# Shaping a minibinder against a Microbacterium DNA methyltransferase

The starting design is a helical minibinder of 76 residues, lying mainly with its third and fourth helices against methylated-DNA--[protein]-cysteine S-methyltransferase from Microbacterium. All structures and outcomes here are computed, and none has been measured.

Target: MTTPPFDIPEYLAVVSSPIGRLELTSEGHTVTSVTVEDDGALPHDDLPRRSNDVLDEAAAQLCEYFDGARRDFSVPVSANGTAFQRAVWDGLSLVPYGSVISYAELGSNAVGTRSGRAVGRAVAANPLLLLIPSHRVVSASGKVTGFAGSQGVKIKRWLLEHELVAA

Starting binder: MSREEFRERFREEVRALQGKVPLTPEFLAELAVDIAKGSGLSIEFLLAESAKVLKEAGFSRDEMLAVFREMERRLQ

In silico complex, binder last:
Amino acid sequence: MTTPPFDIPEYLAVVSSPIGRLELTSEGHTVTSVTVEDDGALPHDDLPRRSNDVLDEAAAQLCEYFDGARRDFSVPVSANGTAFQRAVWDGLSLVPYGSVISYAELGSNAVGTRSGRAVGRAVAANPLLLLIPSHRVVSASGKVTGFAGSQGVKIKRWLLEHELVAA
Amino acid sequence: MSREEFRERFREEVRALQGKVPLTPEFLAELAVDIAKGSGLSIEFLLAESAKVLKEAGFSRDEMLAVFREMERRLQ
Repeated sequence: MTTPPFDIPEYLAVVSSPIGRLELTSEGHTVTSVTVEDDGALPHDDLPRRSNDVLDEAAAQLCEYFDGARRDFSVPVSANGTAFQRAVWDGLSLVPYGSVISYAELGSNAVGTRSGRAVGRAVAANPLLLLIPSHRVVSASGKVTGFAGSQGVKIKRWLLEHELVAA
Repeated sequence: MSREEFRERFREEVRALQGKVPLTPEFLAELAVDIAKGSGLSIEFLLAESAKVLKEAGFSRDEMLAVFREMERRLQ
């Protein structure tokens, strides 16, 4: 079987969740993206679904997470990005379930900078919703405003609250 | 005030009242918001620090979510 031309994923699965439908993609051995629907749409709704073992496992772990039975994910992932982005995402992956840190703290811990702007752009570029826990980094101060798509702030808040109330 | 100072003040108030008056979600949210008034802390830090206190005090998942909903309404 030949690899798709470029942005078409080799493997594609869709999972229902309390935050909407989740699209999972894989290159064969790792999960390469997790995306939540935006206004009812997923990036590849027009493509046939084709799961594999790693996506089946990721779907099961996501179901366990939403049921409150799982706190950590163990499926193999691949997150393509710049060296700076990957350092930020690695730092995010160290934030424990039910904990939150500021963008300044993440920057300091992960890349040695307290500049929140560059770190925030890297966090927003996270390709693996939930599997890289970008919902665990928050502003230390300021008013809550929606900068992401129509539902991004609500989804982040839901995930945070889901983890905060766990026993 | 810091997120740690907020947590300690909220903990002190909850401990002082627990077992003495009913601590409804509405009451707890009003208390947390009053303590946080003028602090400048983001709602996410307030929720996270409140959750720590509420868990220590033995509140259930559903009770904590009700507190969060009331805090969110008051801070909008």

The binder's Gly40 and Ser42 hydrogen-bond to a target loop spanning Ser139 to Gly142. Its Glu44, Arg69 and Glu72 form salt bridges with the target's Arg157 and Glu161, while several nonpolar side chains gather around the target's Leu164 and Val165. Each step makes one or more swaps in the current lead, the best binder so far.

## Step 1: Lys55→Trp

Does Lys55→Trp send predicted binding up, down or nowhere? Down. The binder's lysine hydrogen-bonds to the backbone of target Leu164 and Ala166 and rests against Val165. Tryptophan only grazes target Ala167, so the lost bonds probably explain the drop.

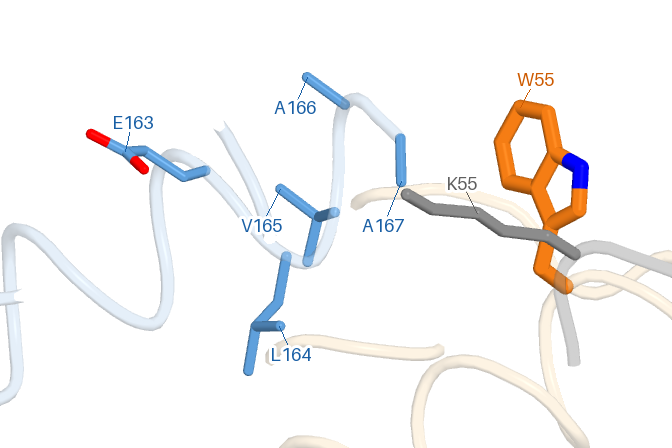
Lys55→Trp beside target Glu163 to Ala167, with the old side chain gray, the new one orange and the target's residues blue. Only one of the repeated predictions is pictured each time, with dashes for its possible hydrogen bonds; the text follows the consensus of the predictions, so the two can differ.

## Step 2: Met64→Ala/Leu65→His

Does this pair favour predicted binding or disfavour it? It strongly disfavours it. Both original side chains touch target Val165, and the variant has no reliable placement. Shrinking one and making the other polar may spoil a hydrophobic cradle.

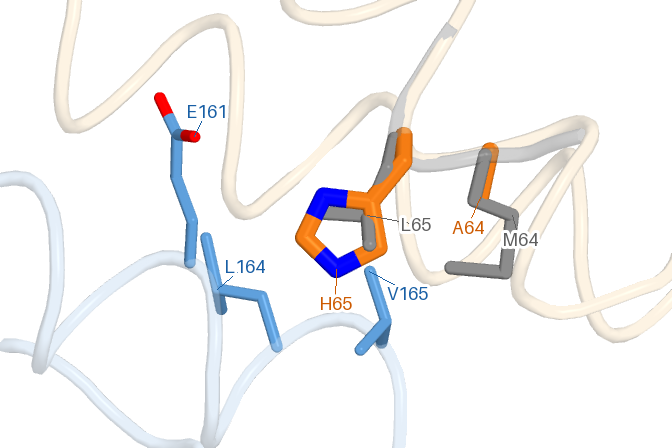
Met64→Ala/Leu65→His near target Glu161, Leu164 and Val165.

## Step 3: Asp34→Glu

Is Asp34→Glu harmful or helpful to the modelled complex? Helpful, and it enters the current lead. Neither residue keeps a steady hold on the target, so contacts do not explain the gain. Glutamate's greater liking for helices may play a part.

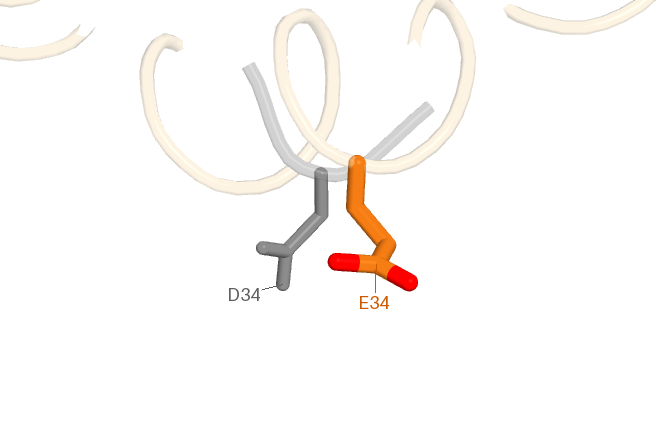
Asp34→Glu, with no target residue close enough to be drawn.

## Step 4: Arg3→Ser/Glu4→Phe

What should this pair do to target engagement? Probably weaken it greatly. The binder's Arg3 hydrogen-bonds to the backbone of target Val100, a link the short serine loses. Position 4 makes no lasting contact either way, but it may share the blame.

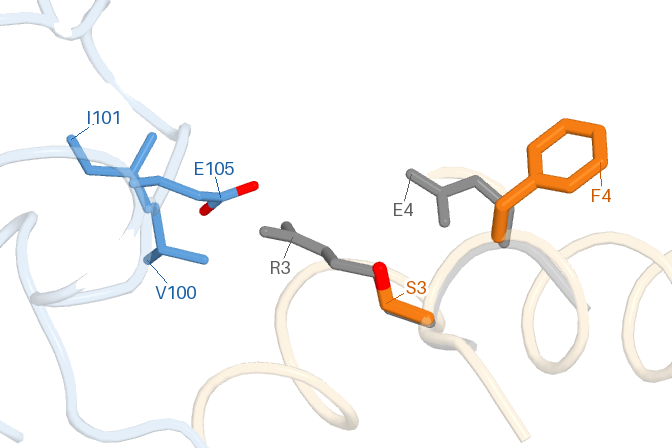
Arg3→Ser/Glu4→Phe near target Val100, Ile101 and Glu105.

## Step 5: Ile43→Leu

Up, down or flat: where does Ile43→Leu take predicted binding? Flat, so the swap is set aside. In the current lead, isoleucine leans on target Arg157. Leucine only brushes it, and binder Glu72 loses its salt bridge to that arginine, apparently at little cost.

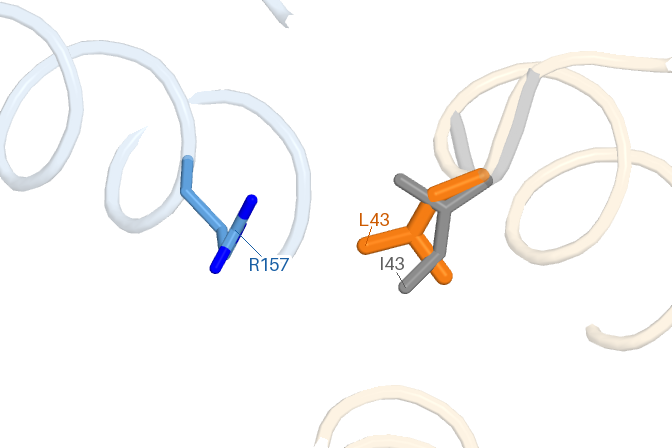
Ile43→Leu beside target Arg157.

## Step 6: Lys55→Gln

Is Lys55→Gln expected to favour binding or disfavour it? To disfavour it. Glutamine settles against target Ala167 but, like tryptophan, misses the backbone bonds to target Leu164 and Ala166. Lysine's reach and charged tip seem to suit these carbonyls at the end of a helix.

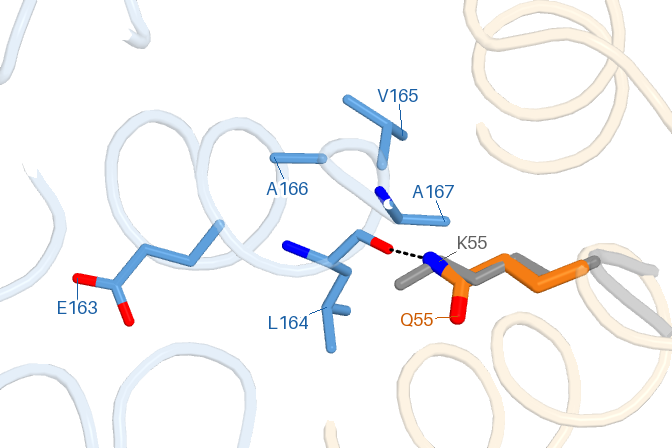
Lys55→Gln beside target Glu163 to Ala167.

## Step 7: Gly40→Arg/Ser42→Asp/Glu44→Arg

Do these swaps help or harm the predicted complex? They harm it badly, leaving no dependable docking. Binder Gly40 and Ser42 normally lie by the target loop around Ala140, and Glu44 pairs with target Arg157. Reversing that charge could bring repulsion, though the three effects cannot be separated.

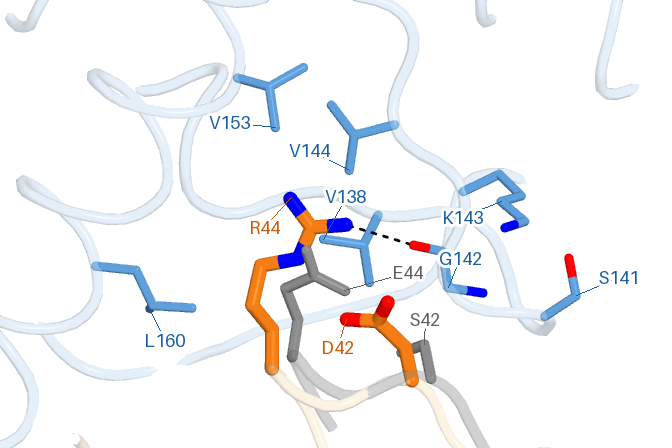
Ser42→Asp and Glu44→Arg near target Val138, Ser141 to Val144 and Leu160.

## Step 8: Phe27→Tyr/Ile43→Leu

What is the likely consequence of this pair for engagement? Stronger engagement, and both swaps join the current lead. Leucine again just skims target Arg157. Since it was neutral alone, the gain points to Phe27→Tyr, at least in this pairing. Neither aromatic residue steadily touches the target, so the mechanism is unclear.

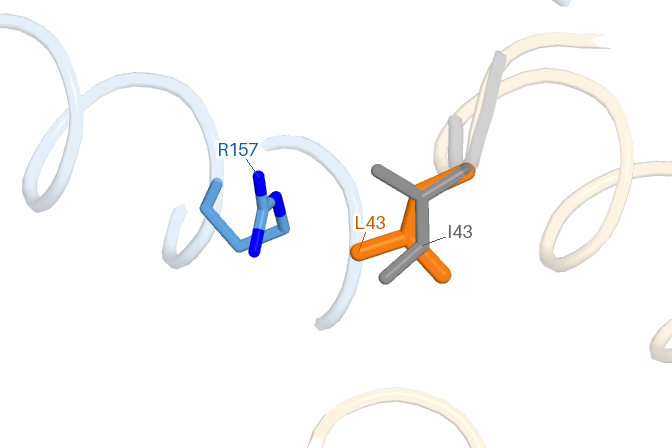
Ile43→Leu next to target Arg157.

## Step 9: Ser42→Asn/Ala51→Ile/Lys55→Met

Does modelled binding rise, fall or hold with these swaps? It falls steeply, and no convincing arrangement emerges. Methionine cannot supply the lysine's hydrogen bonds, asparagine may disturb serine's fit at target Ser139 and Ala140, and isoleucine may crowd target Leu164.

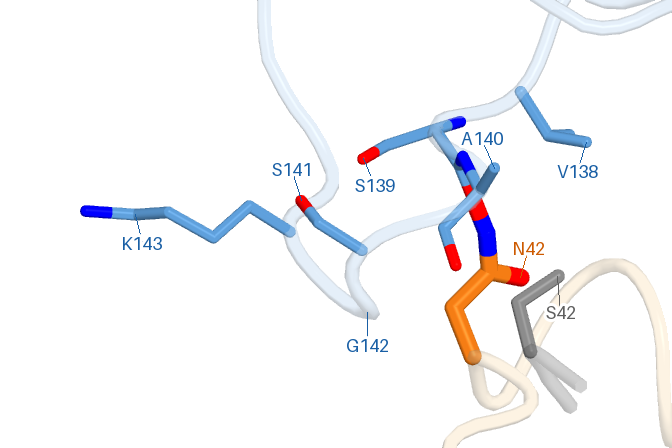
Ser42→Asn beside target Val138 to Lys143.

## Step 10: Arg3→Trp/Phe68→Met/Arg69→Lys

Does the prediction favour this trio or disfavour it? It heavily disfavours it, and the binder's position becomes uncertain. Three contacts are disturbed together: Arg3's bond to target Val100, Phe68's cover over target Glu161, Leu164 and Val165, and Arg69's salt bridge to target Glu161. No single swap can be blamed.

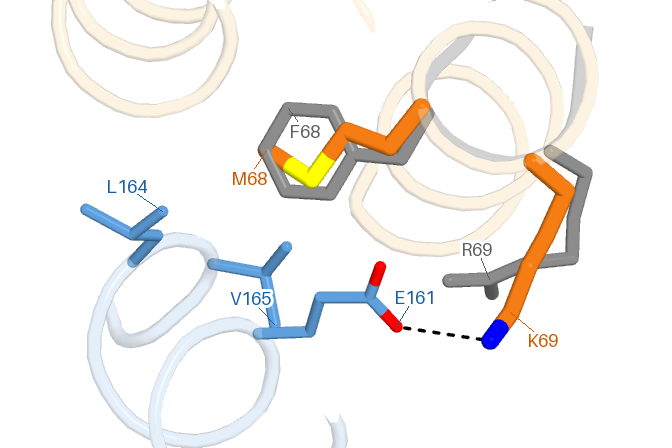
Phe68→Met and Arg69→Lys near target Glu161, Leu164 and Val165.

## Step 11: Glu44→Gln/Phe45→Met

Is this pair helpful or harmful in the model? Very harmful. Uncharged glutamine loses the salt bridge to target Arg157 and keeps only target Leu160. Methionine holds none of phenylalanine's contacts with target Val100 to Ser102, Val138 and Ala140. The binder shifts, and its Arg3 and Ser42 lose their hydrogen bonds.

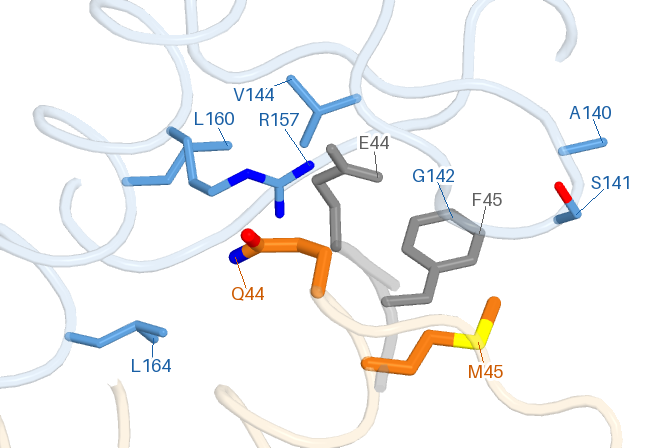
Glu44→Gln/Phe45→Met near target Ala140, Val144, Arg157 and Leu160.

## Step 12: Glu44→Ser

How should Glu44→Ser affect engagement? It probably weakens it. Serine still touches target Val138 but gives up both Leu160 and the salt bridge to Arg157. This lone swap suggests that glutamate's length and charge are useful here.

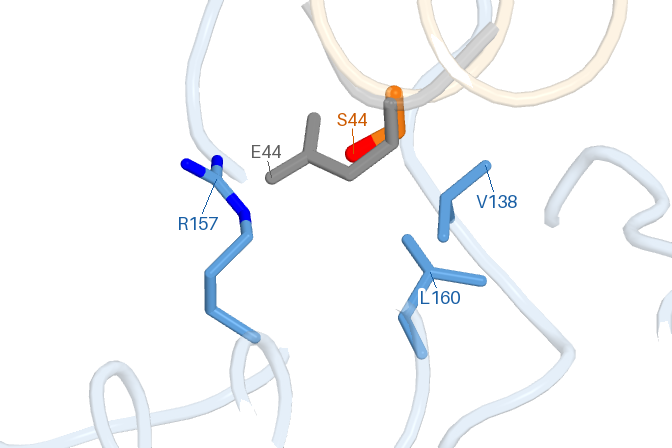
Glu44→Ser with target Val138, Arg157 and Leu160.

## Step 13: Phe45→Ile

Is predicted binding up, down or flat with Phe45→Ile? Flat, and the current lead stands. Isoleucine retains target Val138 and Ala140 while releasing Val100, Ile101 and Ser102. The ring's wider footprint appears dispensable.

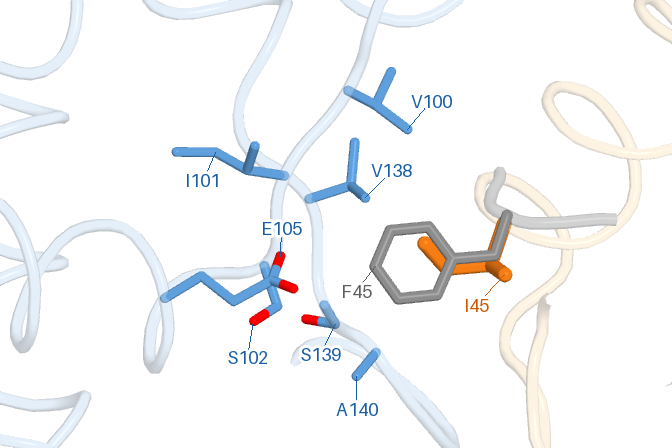
Phe45→Ile near target Val100 to Ser102 and Val138 to Ala140.

## Step 14: Met64→Ile

Does Met64→Ile favour or disfavour computed binding? Neither, it seems, and it is not kept. Isoleucine preserves the nonpolar contact with target Val165. Binder Leu47 lets go of target Glu161, and binder Lys55 of target Val165, with little apparent effect.

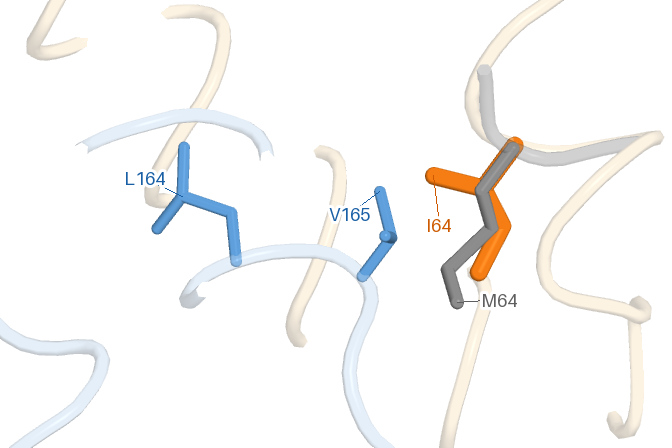
Met64→Ile beside target Leu164 and Val165.

## Step 15: Arg3→His/Glu44→Leu/Lys55→Arg

Are these swaps predicted to harm or help the complex? To harm it severely. Leucine touches target Val138, Lys156, Arg157 and Leu160 but cannot form a salt bridge. Histidine loses the bond to target Val100, and arginine bonds to target Leu164 but not Ala166. Binder Arg69 also ends up near the like-charged target Arg157. The added packing apparently cannot offset these changes.

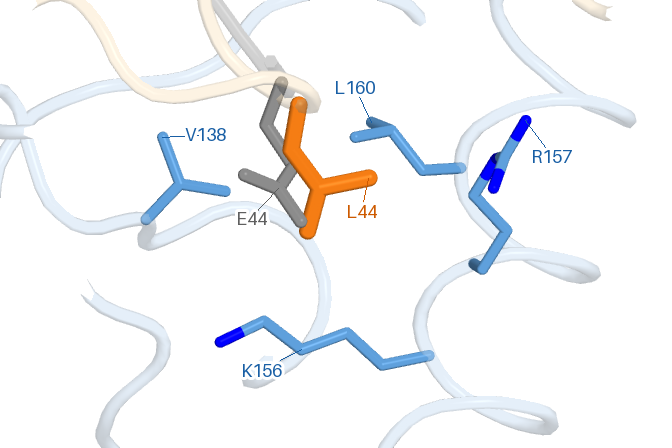
Glu44→Leu among target Val138, Lys156, Arg157 and Leu160.

## Step 16: Ala48→Ile/Phe68→Leu

What would you predict for engagement with this pair? Probably a major weakening. Isoleucine adds target Val100 to its Leu164 contact, but leucine reduces phenylalanine's broad coverage to a light touch on target Val165. Binder Arg3 and Ser42 lose their hydrogen bonds, suggesting that the altered bulk unsettles the fit.

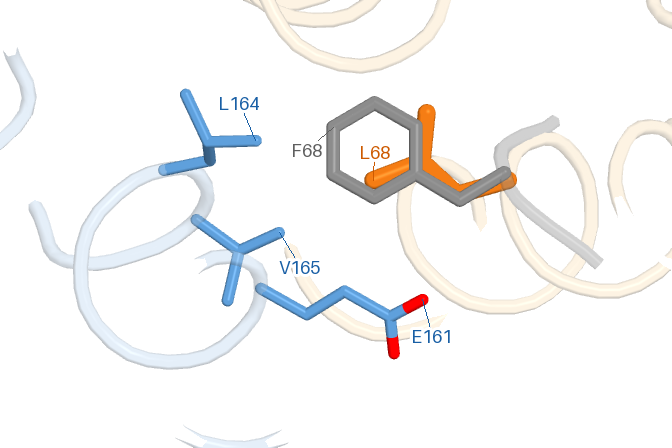
Phe68→Leu near target Glu161, Leu164 and Val165.

## Step 17: Gly40→Tyr/Leu47→Arg

Which way does this pair move predicted binding? Far down, with no trustworthy placement. Binder Gly40 makes a backbone hydrogen bond with target Gly142, where a ring may not fit. Binder Leu47 lies against target Glu161, and although arginine could in principle pair with that acid, it might also repel target Arg157.

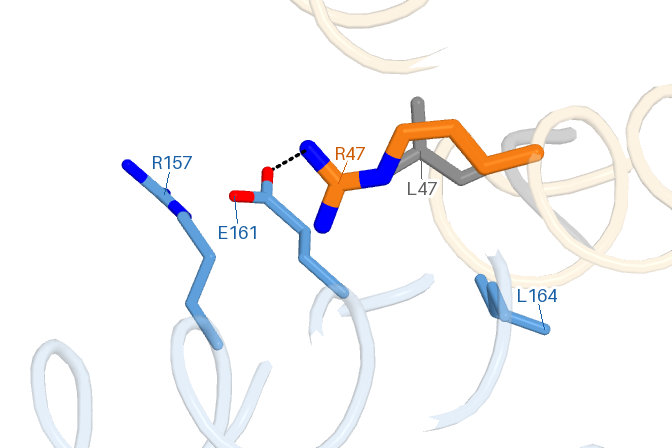
Leu47→Arg near target Arg157, Glu161 and Leu164.

## Step 18: Leu31→Ile/Ile35→Val/Phe45→Met

Is this trio expected to favour binding or disfavour it? To favour it, and all three swaps are kept. Positions 31 and 35 make no steady target contact, methionine touches only target Ala140, and binder Ala48 gains target Val100. Subtle repacking is possible, but no swap can claim the credit. Methionine's success here suggests that step 11 suffered from Glu44→Gln or from that combination.

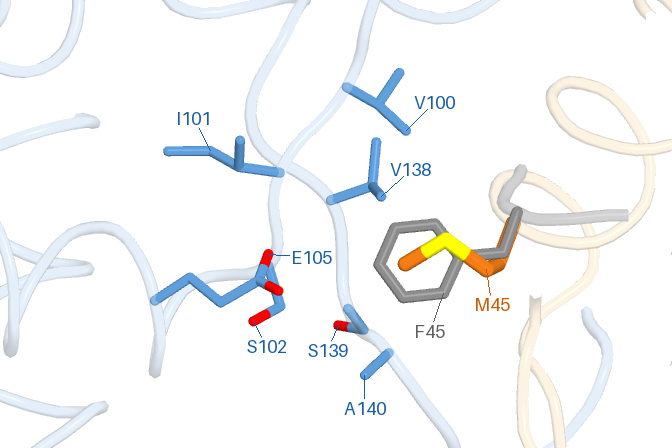
Phe45→Met near target Val100 to Ser102 and Val138 to Ala140.

## The resulting design

The best design comes from step 18 and carries Phe27→Tyr/Leu31→Ile/Asp34→Glu/Ile35→Val/Ile43→Leu/Phe45→Met. It is predicted to bind far better than the start, with a confidently modelled interface.

Final binder: MSREEFRERFREEVRALQGKVPLTPEYLAEIAVEVAKGSGLSLEMLLAESAKVLKEAGFSRDEMLAVFREMERRLQ

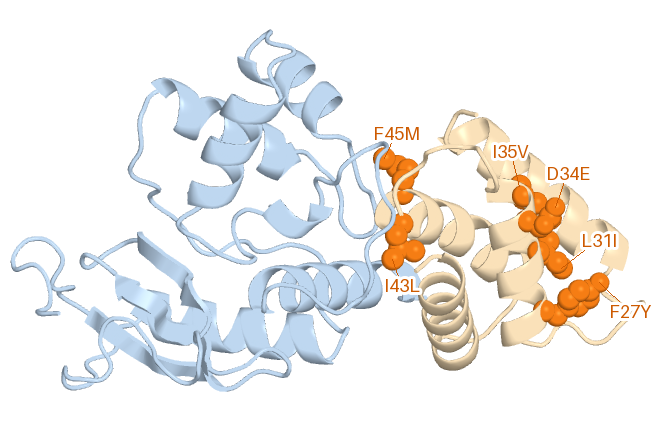
The whole final complex, with the target pale blue, the binder pale orange and the side chains that differ from the start as orange spheres.

## What this target wants

The predictions favour a binder that keeps its polar anchors. The clearest cases are Glu44, pairing with target Arg157, and Lys55, reaching the backbone of target Leu164 and Ala166. Steps with several swaps give less direct support for Arg3 at target Val100, compact Gly40 and Ser42 along the target loop, and Arg69 opposite target Glu161.

Around target Leu164 and Val165, the favoured designs have small alanines at binder positions 48 and 51, nonpolar residues at 64 and 65, and an aromatic Phe68. Binder positions 43, 45 and 64 tolerate the hydrophobic alternatives tried, and every improving step includes a conservative swap in the second helix, outside the steady contacts.

The predictions argue against removing Glu44's charge, replacing Lys55, adding bulk to the binder's loop, or trading hydrogen bonds and salt bridges for extra packing.